# Designing a minibinder for a MobA-like NTP transferase domain

Our target was a MobA-like NTP transferase domain-containing protein from Gammaproteobacteria, possibly a single domain of a longer chain.

The target sequence: MNNTGVIILAAGRGERFGSDKREALIGDTPMLLHTVQQYAPLATPILVVASPTLSAGLRQQVQQWAEVIVLPERAHPDQAAGMGDSLALGVQQAHSNGWDAALIALGDMPWVRHGTLNQINRALQTNRAVVPVFNGRWGHPVGFQRDHFAAFESLQGERGGRAILTGIAPREIPVTDPGVILDVDTPDQLNLHH

The starting minibinder, 83 residues long: MEENLTPEEYKKEIEKVLKEMKKLLEEAKKTPVPEDYVLDIEDIIERYENLLGDPKRLKVYLIAAKQNLEDFKKEYEEYKKKQ

Co-folded model of the target and the binder:
Amino acid sequence: MNNTGVIILAAGRGERFGSDKREALIGDTPMLLHTVQQYAPLATPILVVASPTLSAGLRQQVQQWAEVIVLPERAHPDQAAGMGDSLALGVQQAHSNGWDAALIALGDMPWVRHGTLNQINRALQTNRAVVPVFNGRWGHPVGFQRDHFAAFESLQGERGGRAILTGIAPREIPVTDPGVILDVDTPDQLNLHH
Amino acid sequence: MEENLTPEEYKKEIEKVLKEMKKLLEEAKKTPVPEDYVLDIEDIIERYENLLGDPKRLKVYLIAAKQNLEDFKKEYEEYKKKQ
Repeated sequence: MNNTGVIILAAGRGERFGSDKREALIGDTPMLLHTVQQYAPLATPILVVASPTLSAGLRQQVQQWAEVIVLPERAHPDQAAGMGDSLALGVQQAHSNGWDAALIALGDMPWVRHGTLNQINRALQTNRAVVPVFNGRWGHPVGFQRDHFAAFESLQGERGGRAILTGIAPREIPVTDPGVILDVDTPDQLNLHH
Repeated sequence: MEENLTPEEYKKEIEKVLKEMKKLLEEAKKTPVPEDYVLDIEDIIERYENLLGDPKRLKVYLIAAKQNLEDFKKEYEEYKKKQ
């Protein structure tokens, strides 16, 4: 199965971060760009789902690596573009693109190691849905094959795909990589891993 | 730096990186490495070979392929130290 792609959810700015965390630097690289580059070695198409608040400069940098789609503007462009809206738009585009499977990644989780990504993607080739598990916790990226896309395309609002994922009982993939559960929520976390 | 290579030049550079991966793959098959390590190199080579048929982002594919090769080499050296 070679038509897997990665959807990176990046519509949120980070309410607790104090600034747009997508712009915050890991070394010399904006965090969102760092995350996109972390997924590029999978050698699969990458689709970034952003809000209209994504700066033009960062969007241009990301577009060199990935297709960028932007949620429609709304009266409340903040959390109104909740995880469900972002995921639904990304999966709709993946379906339109003819992908056989999708990995769902978060733009604020830059620390997933390349070997872990290969392991998860390999498992997705023989399982309809997969989720990495570290220390008993479900992590990211999660993955599912195209026969599950319709369920995710109907998501709305702030609720993500967790209920759907739980209902389809994904194959749990034990990993030793803490990066699957590590997001960046505060500036201190920008220097955790390489 | 090669920021303005032609698509054919990028493709040729990617093919050079894949040739190095294939050489590493053959060495790894003769070494007690985890089976998943060999499978990952095989999968990655196949994916890049498929991507060469779609030339839209050859520059970034080259950057990513070089990173794959570097990562595979580092892992290989670690497995050799554990023998």

The site on the target comprised a stretch from A40 to T44, another around W65, and a helix bearing H114, N118 and R122. The binder met it with its second and third helices and the loop between them. Every structure and binding effect you will meet here was predicted by computation, not measured.

## Trial 1: D40L

We began on the binder's second helix, where D40 rested against target N118 and formed a salt bridge with target R122. Swapping in D40L was predicted to make a stronger binder, and this variant became the current lead.

Leucine kept the contact with N118 but gave up the salt bridge. Perhaps a nonpolar side chain suited this spot because, unlike aspartate, it pays little to shed water.

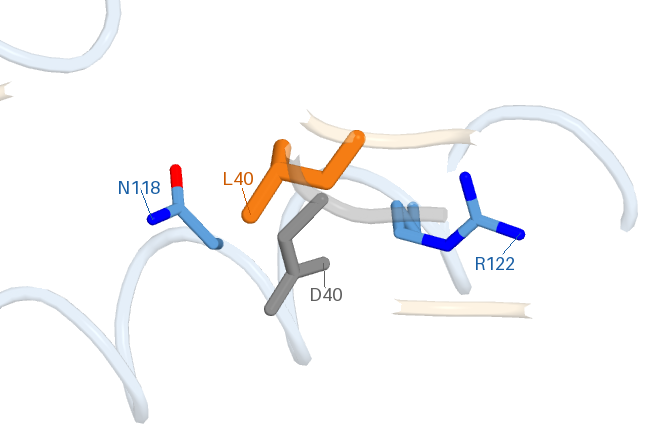
D40L beside target N118 and R122, with the old side chain in gray, the new one in orange and target residues in blue. Each close-up shows one of several predicted models, with close polar atoms joined by dashes; the text counts only contacts that most of the models share.

## Trial 2: L51K

Farther along that helix, binder L51 lay against target A43. Judged against the current lead, the L51K variant's predicted hold was far looser.

Lysine only grazed target A43, T44 and P45. Binder Y48 and A64 picked up contacts with target P41, but these did not compensate. Alanine's methyl group probably favored a greasy partner over a charged one.

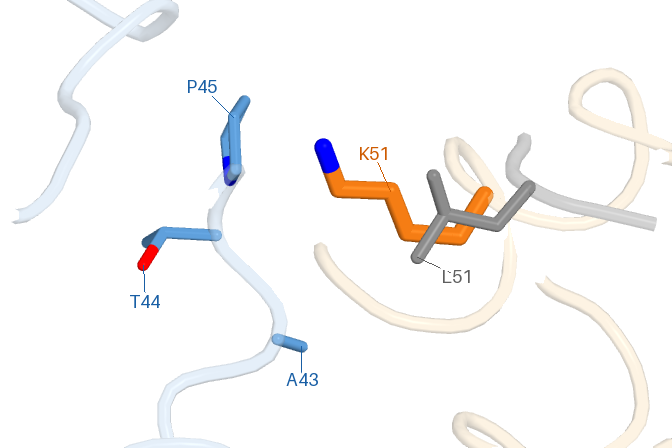
L51K with target A43, T44 and P45.

## Trial 3: L40K

Back at binder position 40, leucine was touching target N118. In the models, the L40K variant seemed to bind much less strongly than the current lead.

No reliable bound arrangement emerged, so there were no new contacts to read. A positive charge close to target R122 was a plausible culprit.

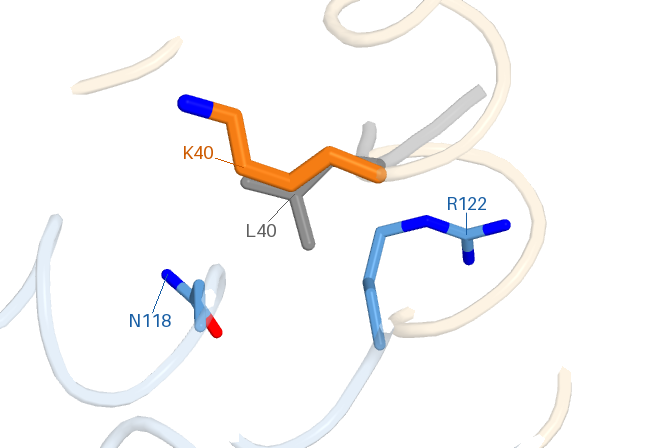
L40K with target N118 and R122.

## Trial 4: R57M

In the binder's connecting loop, R57 lay against target W65 and A66. With R57M, predicted engagement of the target waned sharply.

This variant could not be placed on the target with confidence. Methionine is long and flexible, but lacks arginine's charged, hydrogen-bonding tip, which may have been needed here.

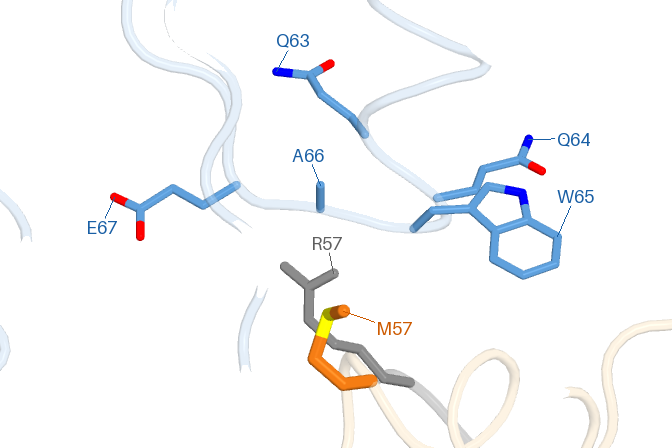
R57M with target residues Q63 through E67.

## Trial 5: L51N

Next came another replacement for binder L51, the neighbor of target A43. The L51N variant's computed engagement likely faded, and by a wide margin.

Asparagine scarcely reached A43. A neutral polar residue had now fared as poorly as a charged one, suggesting that leucine's nonpolar bulk was what mattered. L51 stayed.

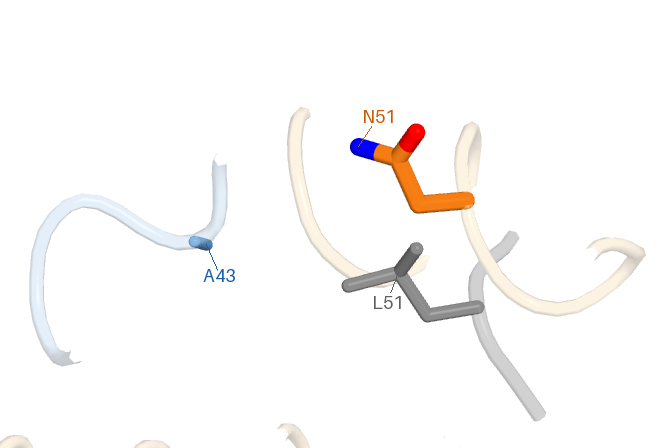
L51N with target A43.

## Trial 6: R57Q

We returned to binder R57, alongside target W65 and A66. Swapping in R57Q was expected to leave a far weaker binder.

Again, the binding geometry was uncertain. Glutamine can donate hydrogen bonds, but is shorter and uncharged. Taken with methionine, it suggested a need for arginine's reach, its charge, or both.

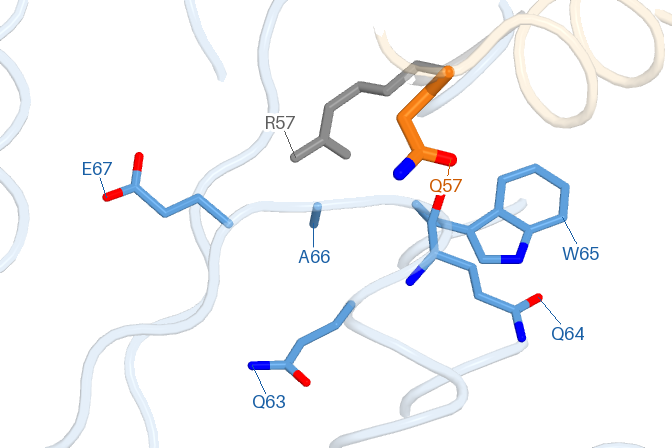
R57Q, laid onto the earlier design's pose, with target residues Q63 through E67.

## Trial 7: L40I

Here binder L40, in contact with target N118, gave way to its isomer. Against the current lead, the L40I variant's modelled hold was firmer, and we carried it forward.

Isoleucine touched both N118 and R122 on the target, and binder I44 settled against target L42. Branching closer to the backbone apparently fitted this surface better, with no change in size.

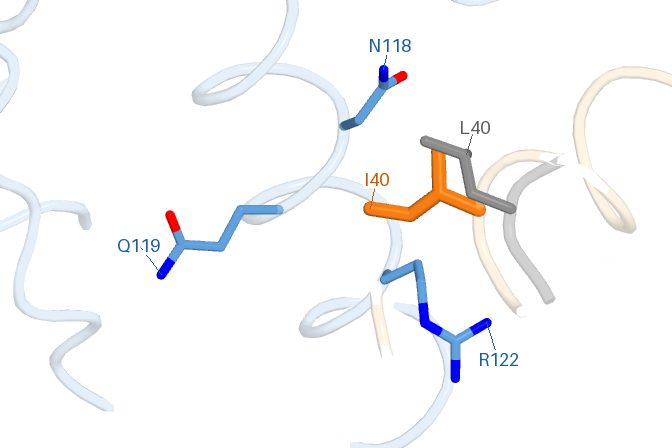
L40I with target N118, Q119 and R122.

## Trial 8: P55K

Binder P55 sat in the loop and had no lasting contact with the target. The P55K variant was predicted to bind more strongly, so it became the current lead, with I40 and K55 together.

Lysine made no lasting contact either, but nearby binder R57 gained a hydrogen bond to the backbone of target Q63. Removing a rigid proline may have let the loop present that arginine better.

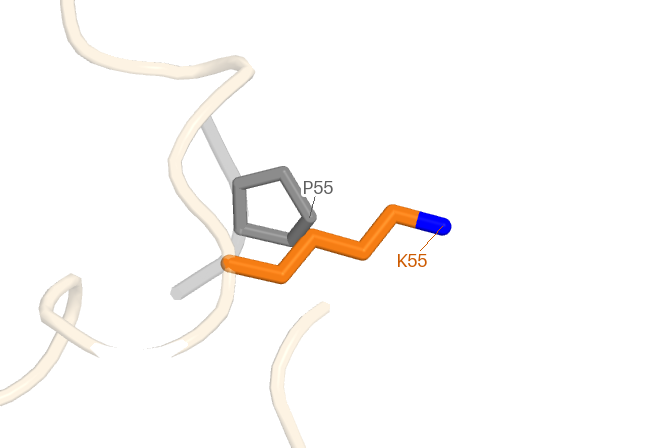
P55K, with no target residue close enough to be drawn.

## Trial 9: D36L

On the second helix, binder D36 formed a salt bridge with target R122. With D36L, predicted engagement persisted essentially unchanged, and we kept the aspartate.

Leucine leaned on R122 instead. Arginine offers both a charged tip and a hydrocarbon stem, so one kind of contact may simply have stood in for the other.

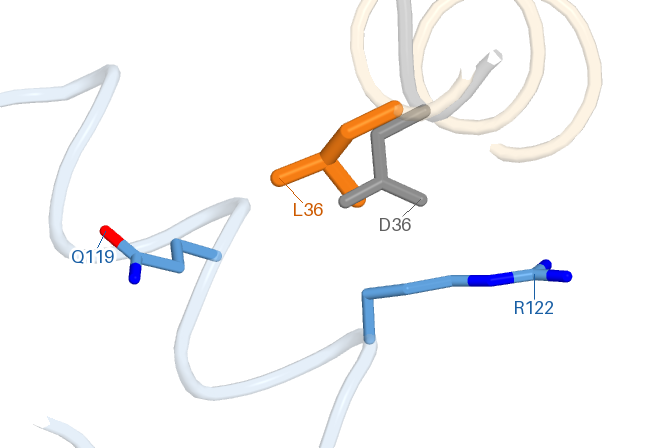
D36L with target Q119 and R122.

## Trial 10: A64L

On the third helix, binder A64 nestled against target A40. The A64L variant's engagement, as modelled, fell away steeply.

Leucine reached target A40, P41 and W65, while binder D43 and E46 found hydrogen bonds to target Q125 and N2, respectively. But look at the neighbors: binder I63 lost its packing on target W65, binder Q67 on target H114, and binder N68 on target P41. The larger side chain probably pushed the helix out of its seat.

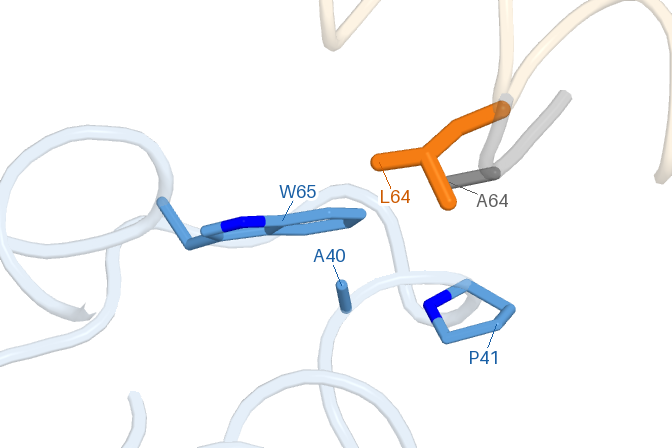
A64L with target A40, P41 and W65.

## Trial 11: R47N

Binder R47, on the second helix, hydrogen-bonded to the backbone of target L42 and touched target A43. Swapping in R47N was predicted to leave an about equally good binder, and the current lead stood.

Asparagine preserved both interactions. Arginine's length and charge therefore seemed dispensable at this position.

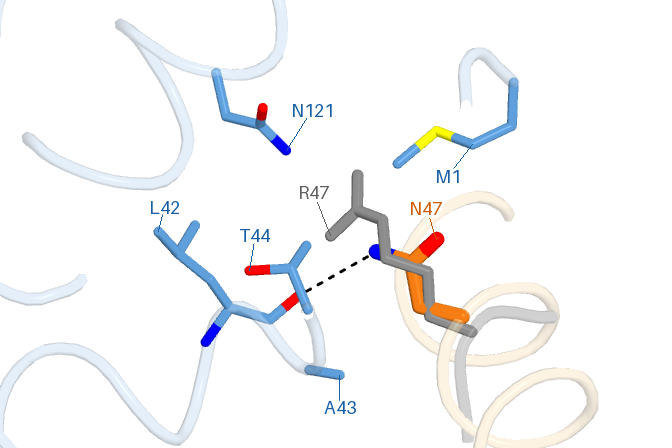
R47N with target M1, L42, A43, T44 and N121.

## Trial 12: I40M

Binder I40 was resting on target N118 and R122. Judged against the current lead, the I40M variant's predicted hold was looser, so isoleucine remained.

Methionine touched the same residues, but binder I44 lost contact with target L42. That contact had accompanied isoleucine rather than leucine, too, so the compact branched shape may have helped seat the helix.

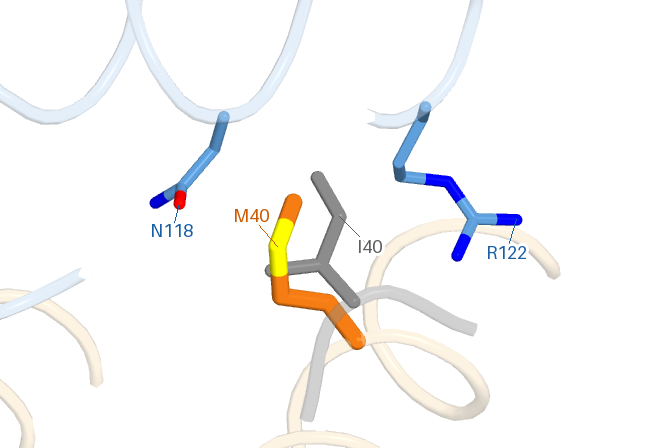
I40M with target N118 and R122.

## Trial 13: V60L

On the third helix, binder V60 sat against target Q64 and W65. The V60L variant seemed, by prediction, to bind far less strongly than the current lead.

Leucine kept those partners, and binder Y48 gained contacts with target P41. Binder R57, however, lost its packing and backbone hydrogen bond at target A66, bonding to the backbone of target Q64 instead. The extra bulk may have dislodged this sensitive arginine.

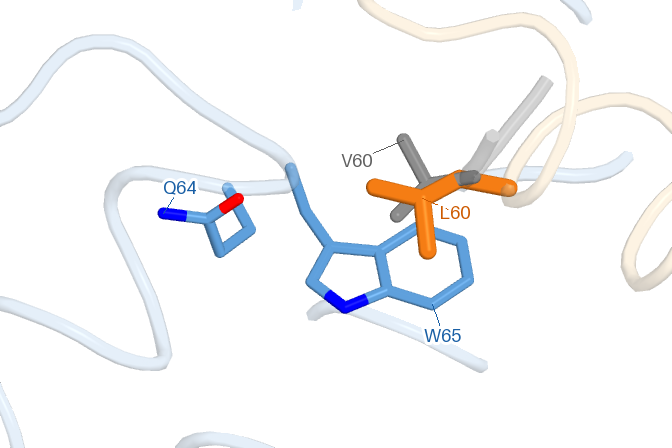
V60L with target Q64 and W65.

## Trial 14: N50M

Binder N50, on the second helix, touched target M1. With N50M, computed engagement held roughly steady, and the replacement was not adopted.

Methionine made no persistent target contact. Since losing the touch on M1 cost nothing evident, it probably contributed little.

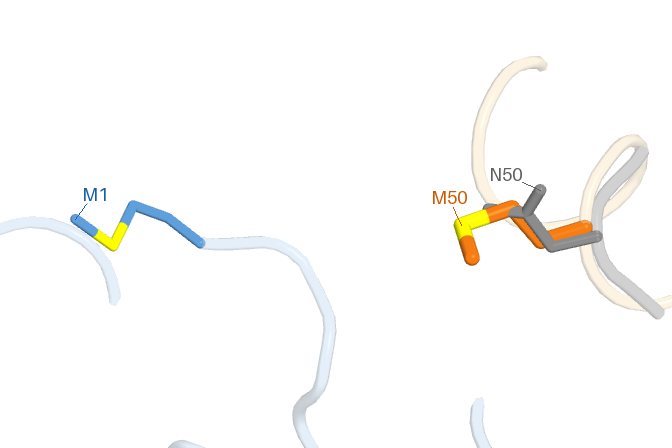
N50M with target M1.

## Trial 15: R47H

We revisited binder R47, with its hydrogen bond to the target L42 backbone and its contact with target A43. The R47H variant's predicted engagement faded markedly.

No trustworthy complex was obtained. Because asparagine had been tolerated, lost charge alone was an unlikely explanation. Histidine's rigid ring may have fitted poorly, though we had no contacts to confirm it.

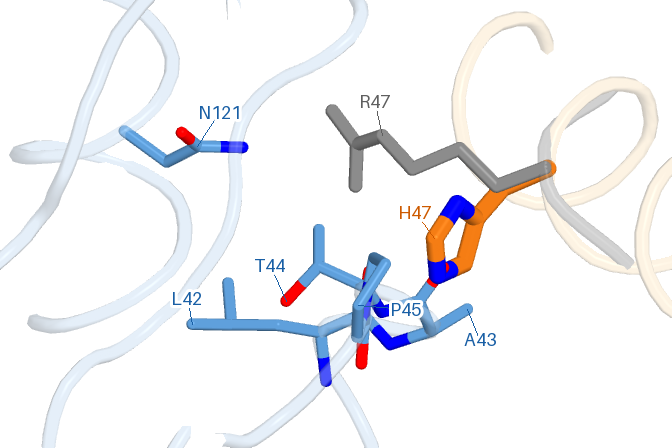
R47H, laid onto the earlier design's pose, with target L42, A43, T44, P45 and N121.

## Trial 16: V60I

Binder V60, against target Q64 and W65, was lengthened by one carbon. Swapping in V60I was predicted to leave a weaker binder, so valine stayed.

Isoleucine retained only W65, and binder R47 lost its hydrogen bond to the target L42 backbone. The setback was milder than with leucine, but both suggested little room beyond valine.

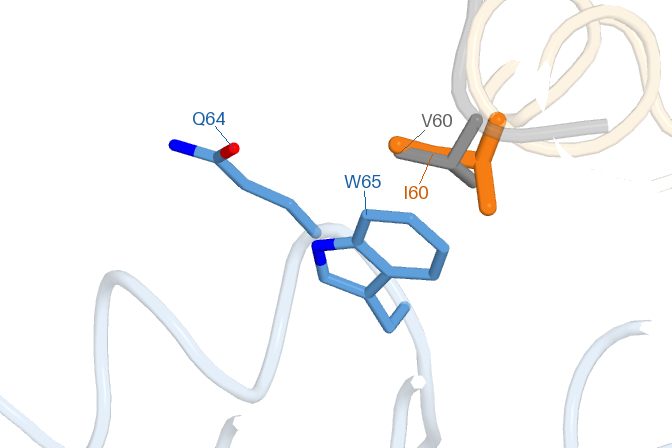
V60I with target Q64 and W65.

## What this target wants from a binder

The best design was the one from trial 8, carrying D40I+P55K relative to the start. Its predicted binding was far better than the starting design's, and its interface was modelled with confidence.

The final sequence: MEENLTPEEYKKEIEKVLKEMKKLLEEAKKTPVPEDYVLIIEDIIERYENLLGDKKRLKVYLIAAKQNLEDFKKEYEEYKKKQ

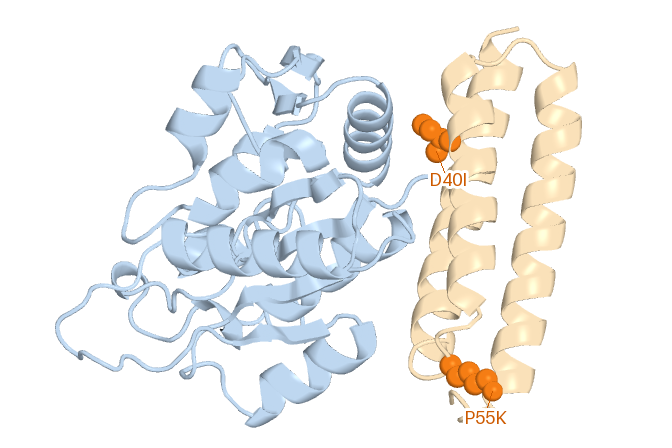
The whole final complex, with the target in pale blue, the binder in pale orange and side chains that differ from the start as orange spheres.

So what did the predictions favor? On the binder's second helix, they favored a branched nonpolar residue at 40, preferably isoleucine, against target N118 and R122, and leucine at 51 against target A43. Binder position 47 accepted arginine or asparagine, each bonding to the target L42 backbone. Binder positions 36 and 50 tolerated the replacements tried.

In the loop, they favored lysine over proline at 55 and arginine at 57. In the final model, that arginine lay on target W65 and A66, hydrogen-bonded to the backbones of target Q63 and A66, and formed a salt bridge with target E67.

On the third helix, they favored small side chains: binder V60 against target Q64 and W65, and binder A64 against target A40. Binder Q67, N68 and D71 completed the interface around target P41 and H114, but were never varied.

The predictions argued against lysine at binder position 40 and, less severely, methionine there. They also disfavored histidine at 47, polar residues at 51, methionine or glutamine at 57, and added bulk at 60 or 64.